# Minibinder design review: a bacterial Hsp90 ATPase activator homologue

The target was the bacterial Activator of Hsp90 ATPase homologue 1/2-like C-terminal domain-containing protein.

Target sequence: MTDLTITRLLDAPRELVFRVWTDPDHLAQWWGPAGFTSRSCTVNLTEGGKWRTCISDGETVLWMSGVYHEIVPPERLVFSFAWEEPEGFRGHDTLVTVDFFDLDGKTEMSFHQAVFETVAERDSHVEGWQSCFGRLTEHVADASGR

Starting minibinder sequence: MLTEEERKERREKIAEKLVERLAKKYKKSGNEEEVKAAVAFVPGALVGGYFAFYYILFLRLLR

This is the structural model for those sequences.
């Protein structure tokens, strides 16, 4: 069984953090590891709705997409996640669960993703998500009106 | 048209080219943490997460 969990304390209320996760204008600003940008992000925020975004270093563009399974503002988001591959092939789907807990007006975010095909795949996603969540932390601070 | 093995080979080549460009960016900026995270993420996106392999390749390209 191969899954990952990452926890972050974010200095903003859950309502803002949830919006940052669900508004494509916010997503595009933090999604991807440092050094990458998202040039396109779409979100149909309803159960069964699709989301799709990319990361790019300026020359290579990598796409990912999924379907929302559960949307409980401001505390819980569940969606499928798969990488898109060249020639229309799709990688295997994983399931992402993000829980947002109120912690004295701040947010404890718990990010869970499963099931990876290998430990190596899981471990590389840990590294990548840690970088993305550094950008999320900075973006949330900016969006909160610091 | 492409077999599963051929598709994997194409993904590996894309990953290697991306690592080469990240090595160039690192020589320019010196931000190892930025490159390390990107090298970790790309294998997961393309070939199933061979972080140590692509990071070692990255270090070799810096020499």
């Amino acid at each position: 069984m191969t899954d990952l969990t990452i926890t972050r304390l974010l200095d903003a209320p859950r309502e803002l953090v949830f919006r940052v996760w669900t508004d494509p204008d916010h997503l595009a600003q933090w999604w991807g590891p440092a050094g990458f940008t998202s040039r396109s992000c779409t979100v149909n925020l309803t159960e069964g709705g699709k989301w799709r975004t990319c990361i790019s270093d300026g020359e290579t563009v990598l796409w990912m997409s999924g379907v929302y399974h559960e949307i409980v503002p401001p505390e819980r988001l569940v969606f499928s996640f798969a990488w898109e591959e060249p020639e229309g092939f799709r990688g295997h789907d994983t399931l992402v669960t993000v829980d947002f807990f109120d912690l004295d007006g701040k947010t404890e975010m718990s990010f869970h993703q499963a099931v990876f095909e290998t430990v190596a795949e899981r471990d590389s996603h840990v590294e990548g998500w840690q970088s993305c969540f550094g950008r999320l932390t900075e973006h949330v601070a900016d969006a909160s009106g610091r | 048209m492409l077999t599963e093995e051929e598709r994997k080979e194409r993904r590996e080549k894309i990953a290697e080219k991306l690592v080469e460009r990240l090595a160039k960016k690192y020589k320019k900026s010196g931000n190892e943490e930025e490159v390390k995270a990107a090298v970790a993420f790309v294998p997961g996106a393309l070939v199933g997460g061979y972080f140590a392999f692509y990071y070692i390749l990255f270090l070799r390209l810096l020499r």

All structures were computed, and every verdict on binding is a prediction from a modelled interface, not a measurement.

## 1. Position 40

The candidate changed A to S at position 40, in binder helix 2. The starting design had no reliable placement on the target, so A40 had no assignable contacts. The replacement was predicted to bind more weakly and was dropped. Placement stayed uncertain, leaving no structural explanation.

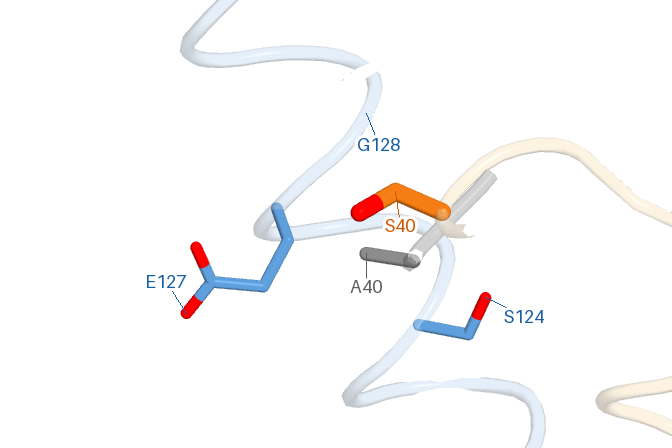
A to S at position 40, with the old side chain gray, the new one orange, and target S124, E127 and G128 blue. The close-ups each come from a single predicted structure, whose polar contacts are dashed; a bond that most other predictions lack is treated as absent in the text.

## 2. Position 18

In helix 1, L to H at position 18 replaced a leucine whose partners were likewise unknown. Weaker binding was predicted, and the starting design remained the parent. The model again found no dependable binding arrangement to interpret.

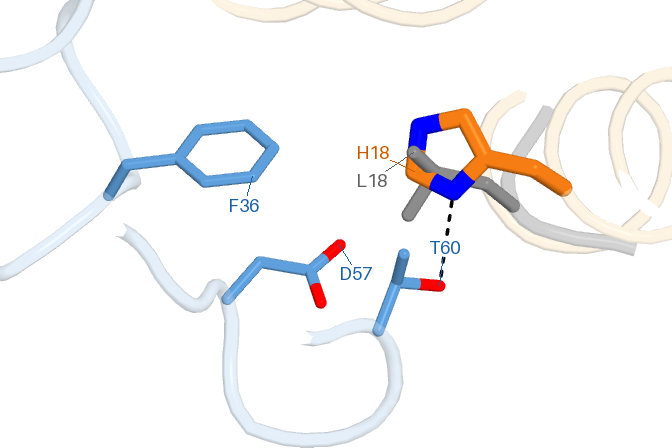
L to H at position 18, with target F36, D57 and T60.

## 3. Positions 43 and 48

Two replacements came together: P to L at position 43, in helix 2, and G to P at position 48, in the following loop. Neither old residue had defined contacts. This candidate was predicted to bind far more tightly and became the parent.

The binder now had a defined position, with its P48 against target E121 and its L43 making no consistent contact. Removing a helical proline may have steadied helix 2, and exchanging glycine for proline may have stiffened the loop, but neither replacement could be credited alone.

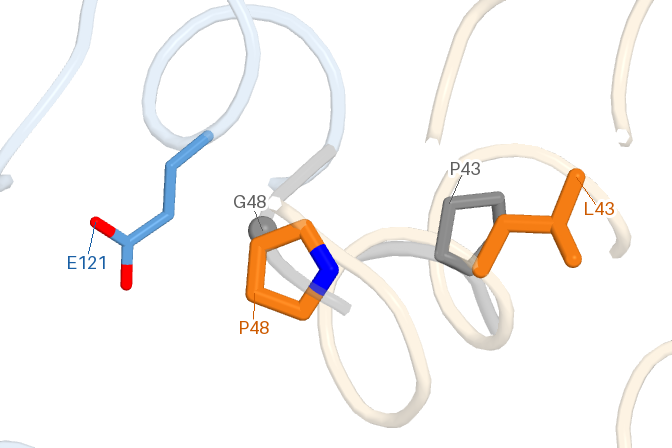
P to L at position 43 and G to P at position 48, with target E121.

## 4. Position 42

V to A at position 42 shortened a helix 2 side chain that rested on target F36 and L62. Predicted binding was about the same, and the parent was kept. Alanine only grazed target L62, suggesting that valine's extra packing contributed little here.

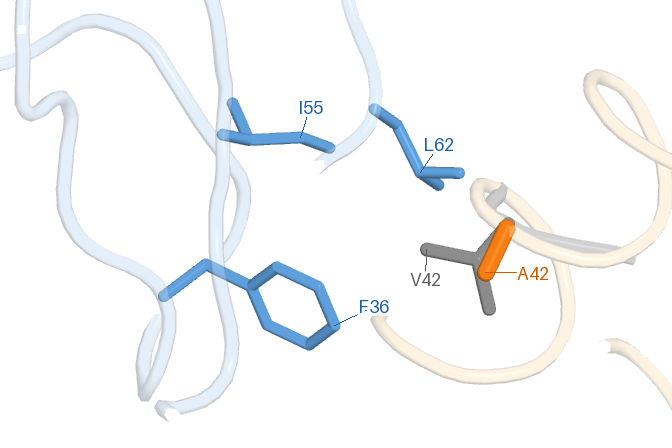
V to A at position 42, with target F36, I55 and L62.

## 5. Position 7

R to F at position 7 replaced a helix 1 arginine lying against target F89. The candidate was predicted to bind more weakly and was set aside.

Phenylalanine touched target E87 as well as F89, but binder L2, R10 and F41 lost their packing with target E87, P86 and I55, respectively. The rigid ring may have shifted the binder, and this acidic neighbourhood probably suited a flexible, positive side chain better.

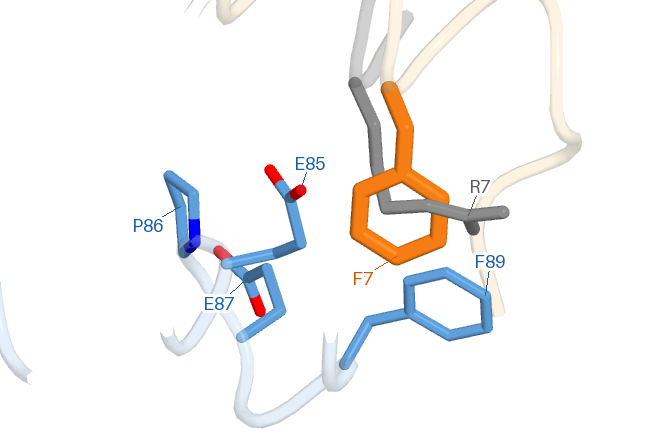
R to F at position 7, with target E85, P86, E87 and F89.

## 6. Position 21

The replacement was R to Q at position 21, in helix 1. The arginine formed salt bridges with target D57 and E59, packed against E59 and hydrogen-bonded to target T60. With glutamine, the binder was predicted to bind much more weakly, so R21 stayed.

The candidate could no longer be placed reliably. Glutamine is shorter and neutral, and losing the salt bridges probably removed an anchor.

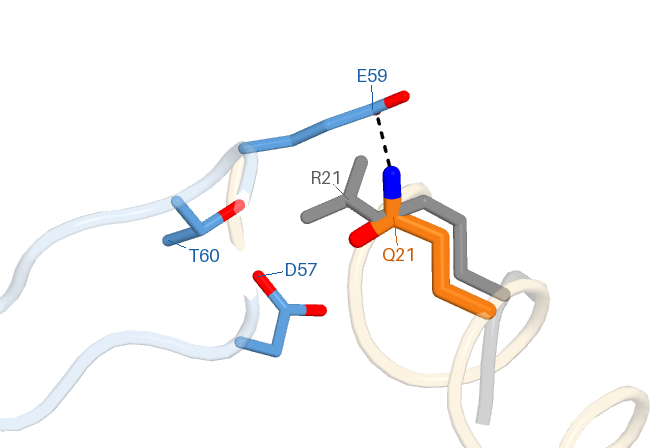
R to Q at position 21, with target D57, E59 and T60.

## 7. Positions 21 and 34

R to Q at position 21 was paired with E to G at position 34, in helix 2. In the parent, R21 engaged target D57, E59 and T60, while E34 touched target A34. Much weaker binding was predicted, and neither replacement was kept.

No dependable arrangement emerged. Losing the arginine had already been enough to cause this, so the glycine's effect remained unknown.

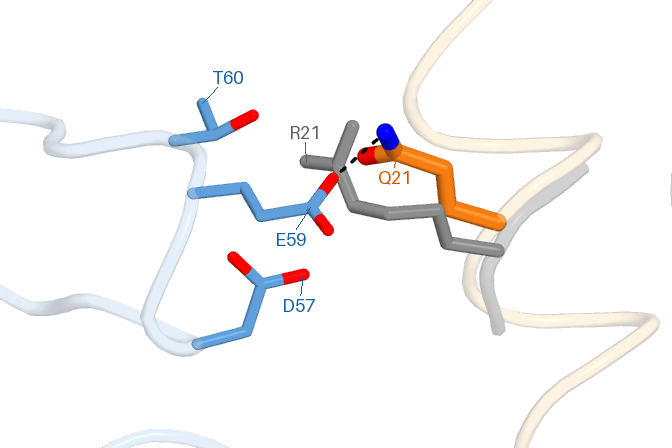
R to Q at position 21, with target D57, E59 and T60.

## 8. Position 51

F to H at position 51 exchanged a helix 3 ring that leaned on target S124. The candidate was predicted to bind more weakly than the parent, which was retained. Histidine touched the same serine, so the contacts did not explain the difference. A smaller, more polar ring may have packed less well within the binder.

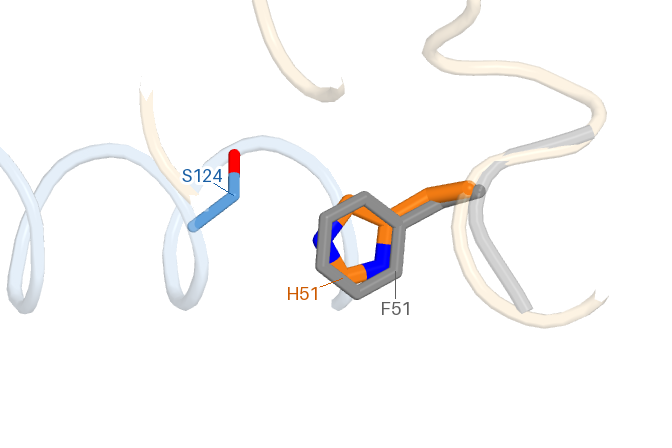
F to H at position 51, with target S124.

## 9. Position 37

A to P at position 37 altered a helix 2 residue that only brushed target E127, G128 and S131. Tighter binding was predicted, making this candidate the new parent.

Proline packed against target E127, although binder F41 lost contact with target I55 and C132. The proline ring may have filled space that alanine left open, or adjusted how helix 2 sat on the target.

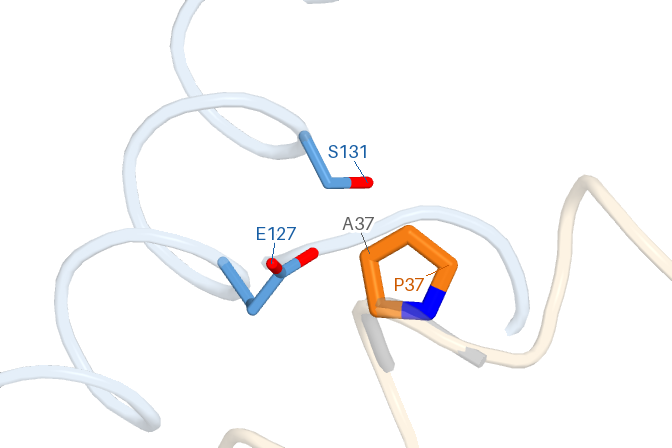
A to P at position 37, with target E127 and S131.

## 10. Position 41

F to H at position 41 replaced a helix 2 residue nestled among target P33, W83, H125, G128 and W129. The binder was predicted to bind far more weakly, and F41 was kept. With histidine, its placement became uncertain. This largely nonpolar, aromatic pocket probably offered little compensation for stripping water from a polar ring.

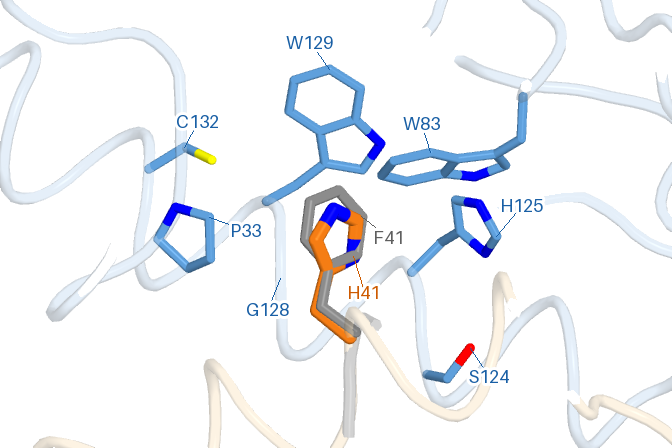
F to H at position 41, with target residues including P33, W83, H125 and W129.

## 11. Position 38

In helix 2, A to E at position 38 changed a residue seated on target P33 and F36. Predicted binding was much weaker, and the parent stood.

Glutamate kept both contacts, and binder P48 gained one with target E121. However, binder L18 came away from target F36 and D57, and binder E34 from target A34. A long, charged side chain probably fitted poorly against this nonpolar patch and displaced its neighbours.

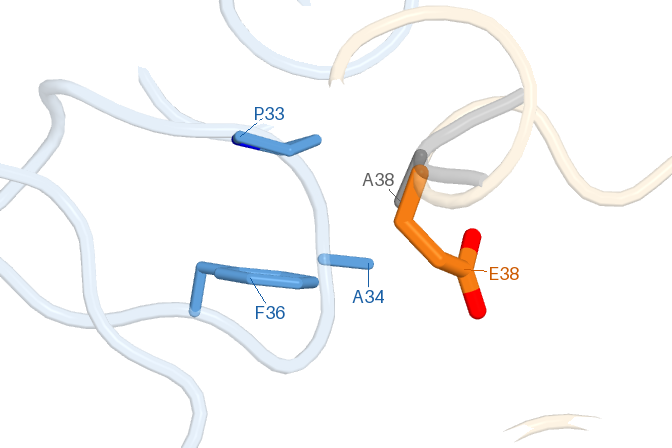
A to E at position 38, with target P33, A34 and F36.

## 12. Positions 22 and 41

This candidate combined L to A at position 22 with F to L at position 41. Binder L22, in helix 1, touched target F36, while F41 occupied the pocket around target W83 and W129. The pair was predicted to bind far more weakly and was discarded.

The model could not settle on a placement. Both replacements removed nonpolar bulk, a likely cause, but their shares could not be separated.

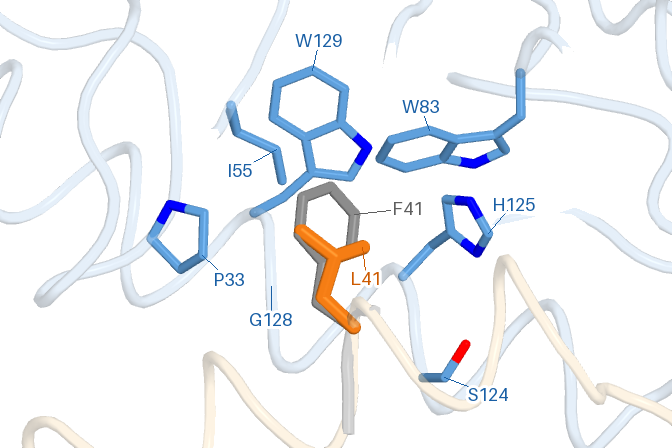
F to L at position 41, with target residues including P33, I55, W83 and W129.

## 13. Position 35

V to E at position 35 replaced a helix 2 valine in glancing contact with target A34. The prediction was for weaker binding, so valine remained.

Glutamate found no lasting partner. Binder F41 and P48 gained contacts with target C132 and E121, respectively, but binder L18 lost target F36 and D57. The new charge may have acted indirectly by shifting the helices.

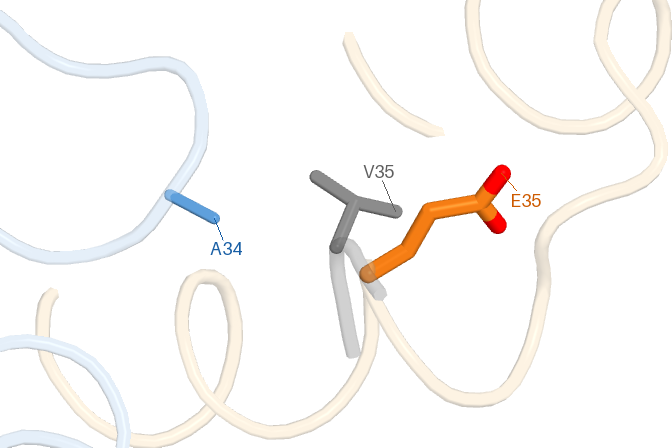
V to E at position 35, with target A34.

## 14. Position 40

A to S at position 40 was tried again, now in a parent whose A40 lay against target E127. This candidate was predicted to bind more tightly and was carried forward.

Serine packed against target S124 and E127 and hydrogen-bonded to E127, while binder F41 regained target C132. The same replacement had weakened predicted binding in the starting design, so the hydroxyl probably helped only once helix 2 was held beside a partner.

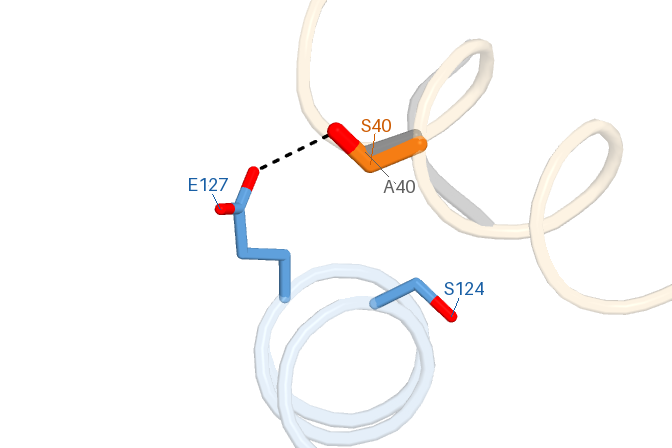
A to S at position 40, with target S124 and E127.

## 15. Position 46

L to Y at position 46 enlarged a helix 2 side chain that met target L62. Far weaker binding was predicted, and the parent was unchanged.

Tyrosine kept that contact and hydrogen-bonded to the backbone of target E84. Binder L2 and P37 also reached target F89 and S131, respectively. Yet binder L18 and V42 both left target F36, and binder R10 left target P86. The larger ring may have levered the binder away from more valuable packing.

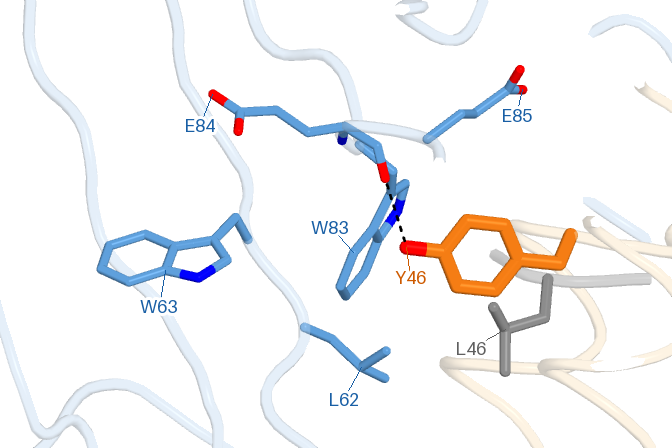
L to Y at position 46, with target residues including L62, W83 and E84.

## 16. Positions 46 and 57

L to Y at position 46 came with L to K at position 57, in helix 3. Binder L46 touched target L62, whereas binder L57 had no persistent target contact. The candidate was predicted to bind much more weakly and was not adopted.

Tyrosine again met target L62 and the E84 backbone, and lysine found no steady partner. Despite gains elsewhere, binder L18 and V42 again lost target F36, and L18 traded target D57 for T60. The resemblance to the previous candidate suggested that tyrosine was sufficient to explain the result.

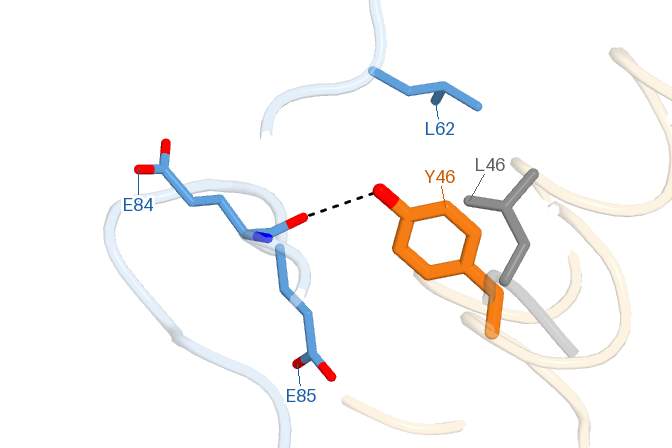
L to Y at position 46, with target L62, E84 and E85.

## 17. Positions 14 and 44

I to V at position 14, in helix 1, accompanied G to H at position 44, in helix 2. Binder I14 lightly touched target T60 and P86, and G44 skimmed target E121, S124 and H125. Predicted binding was far weaker, and both replacements were dropped.

Valine kept the same faint contacts. Histidine pressed against target A120, E121 and S124 and hydrogen-bonded to S124. Meanwhile, binder R7 lost its salt bridge with target E85, and binder R10 and S40 lost packing with target P86 and E127, respectively. Crowding by histidine was a plausible cause, though it was never tested alone.

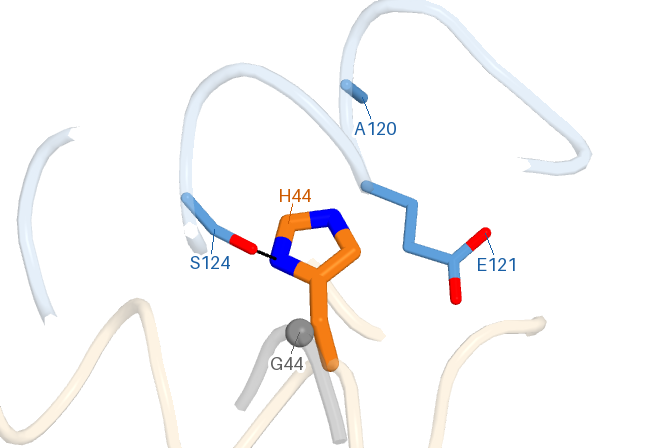
G to H at position 44, with target A120, E121 and S124.

## The resulting design

Candidate 14 was the best overall, with a confidently modelled interface, and was predicted to bind far more tightly than the starting design. It carried A to P at position 37, A to S at position 40, P to L at position 43 and G to P at position 48.

Final sequence: MLTEEERKERREKIAEKLVERLAKKYKKSGNEEEVKPAVSFVLGALVPGYFAFYYILFLRLLR

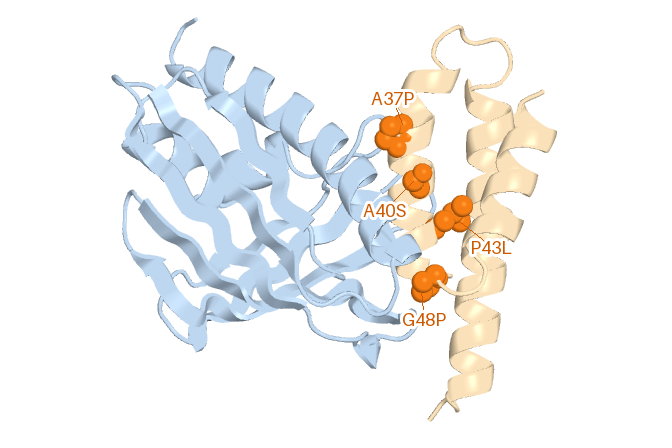
The whole final complex, with the target pale blue, the binder pale orange and the side chains that differ from the start as orange spheres.

## What this target wants from a binder

The predictions favored a nonpolar centre, with binder F41 in the pocket formed by target P33, W83, H125, G128, W129 and C132. Beside it, binder L18, L22, A38 and V42 covered target F36, and binder L46 met target L62. Position 42 tolerated alanine.

Along helix 1, the predictions favored positive side chains facing the target's acidic residues. Binder R21, paired with target D57 and E59, was the clearest case, while binder R7, R10 and R11 engaged the patch around target E85 and E87.

Facing target E127, proline was preferred at binder position 37 and, once the binder was seated, serine at 40. Binder L43 and P48 were favored as a pair, probably for shaping the binder, since neither was a steady contact in the final model.

The predictions argued against histidine at binder positions 41 and 51, glutamate at 35 and 38, tyrosine at 46, losing arginine at 7 or 21, and possibly bulk at 44. A new hydrogen bond did not improve predicted binding when established packing was lost along with it.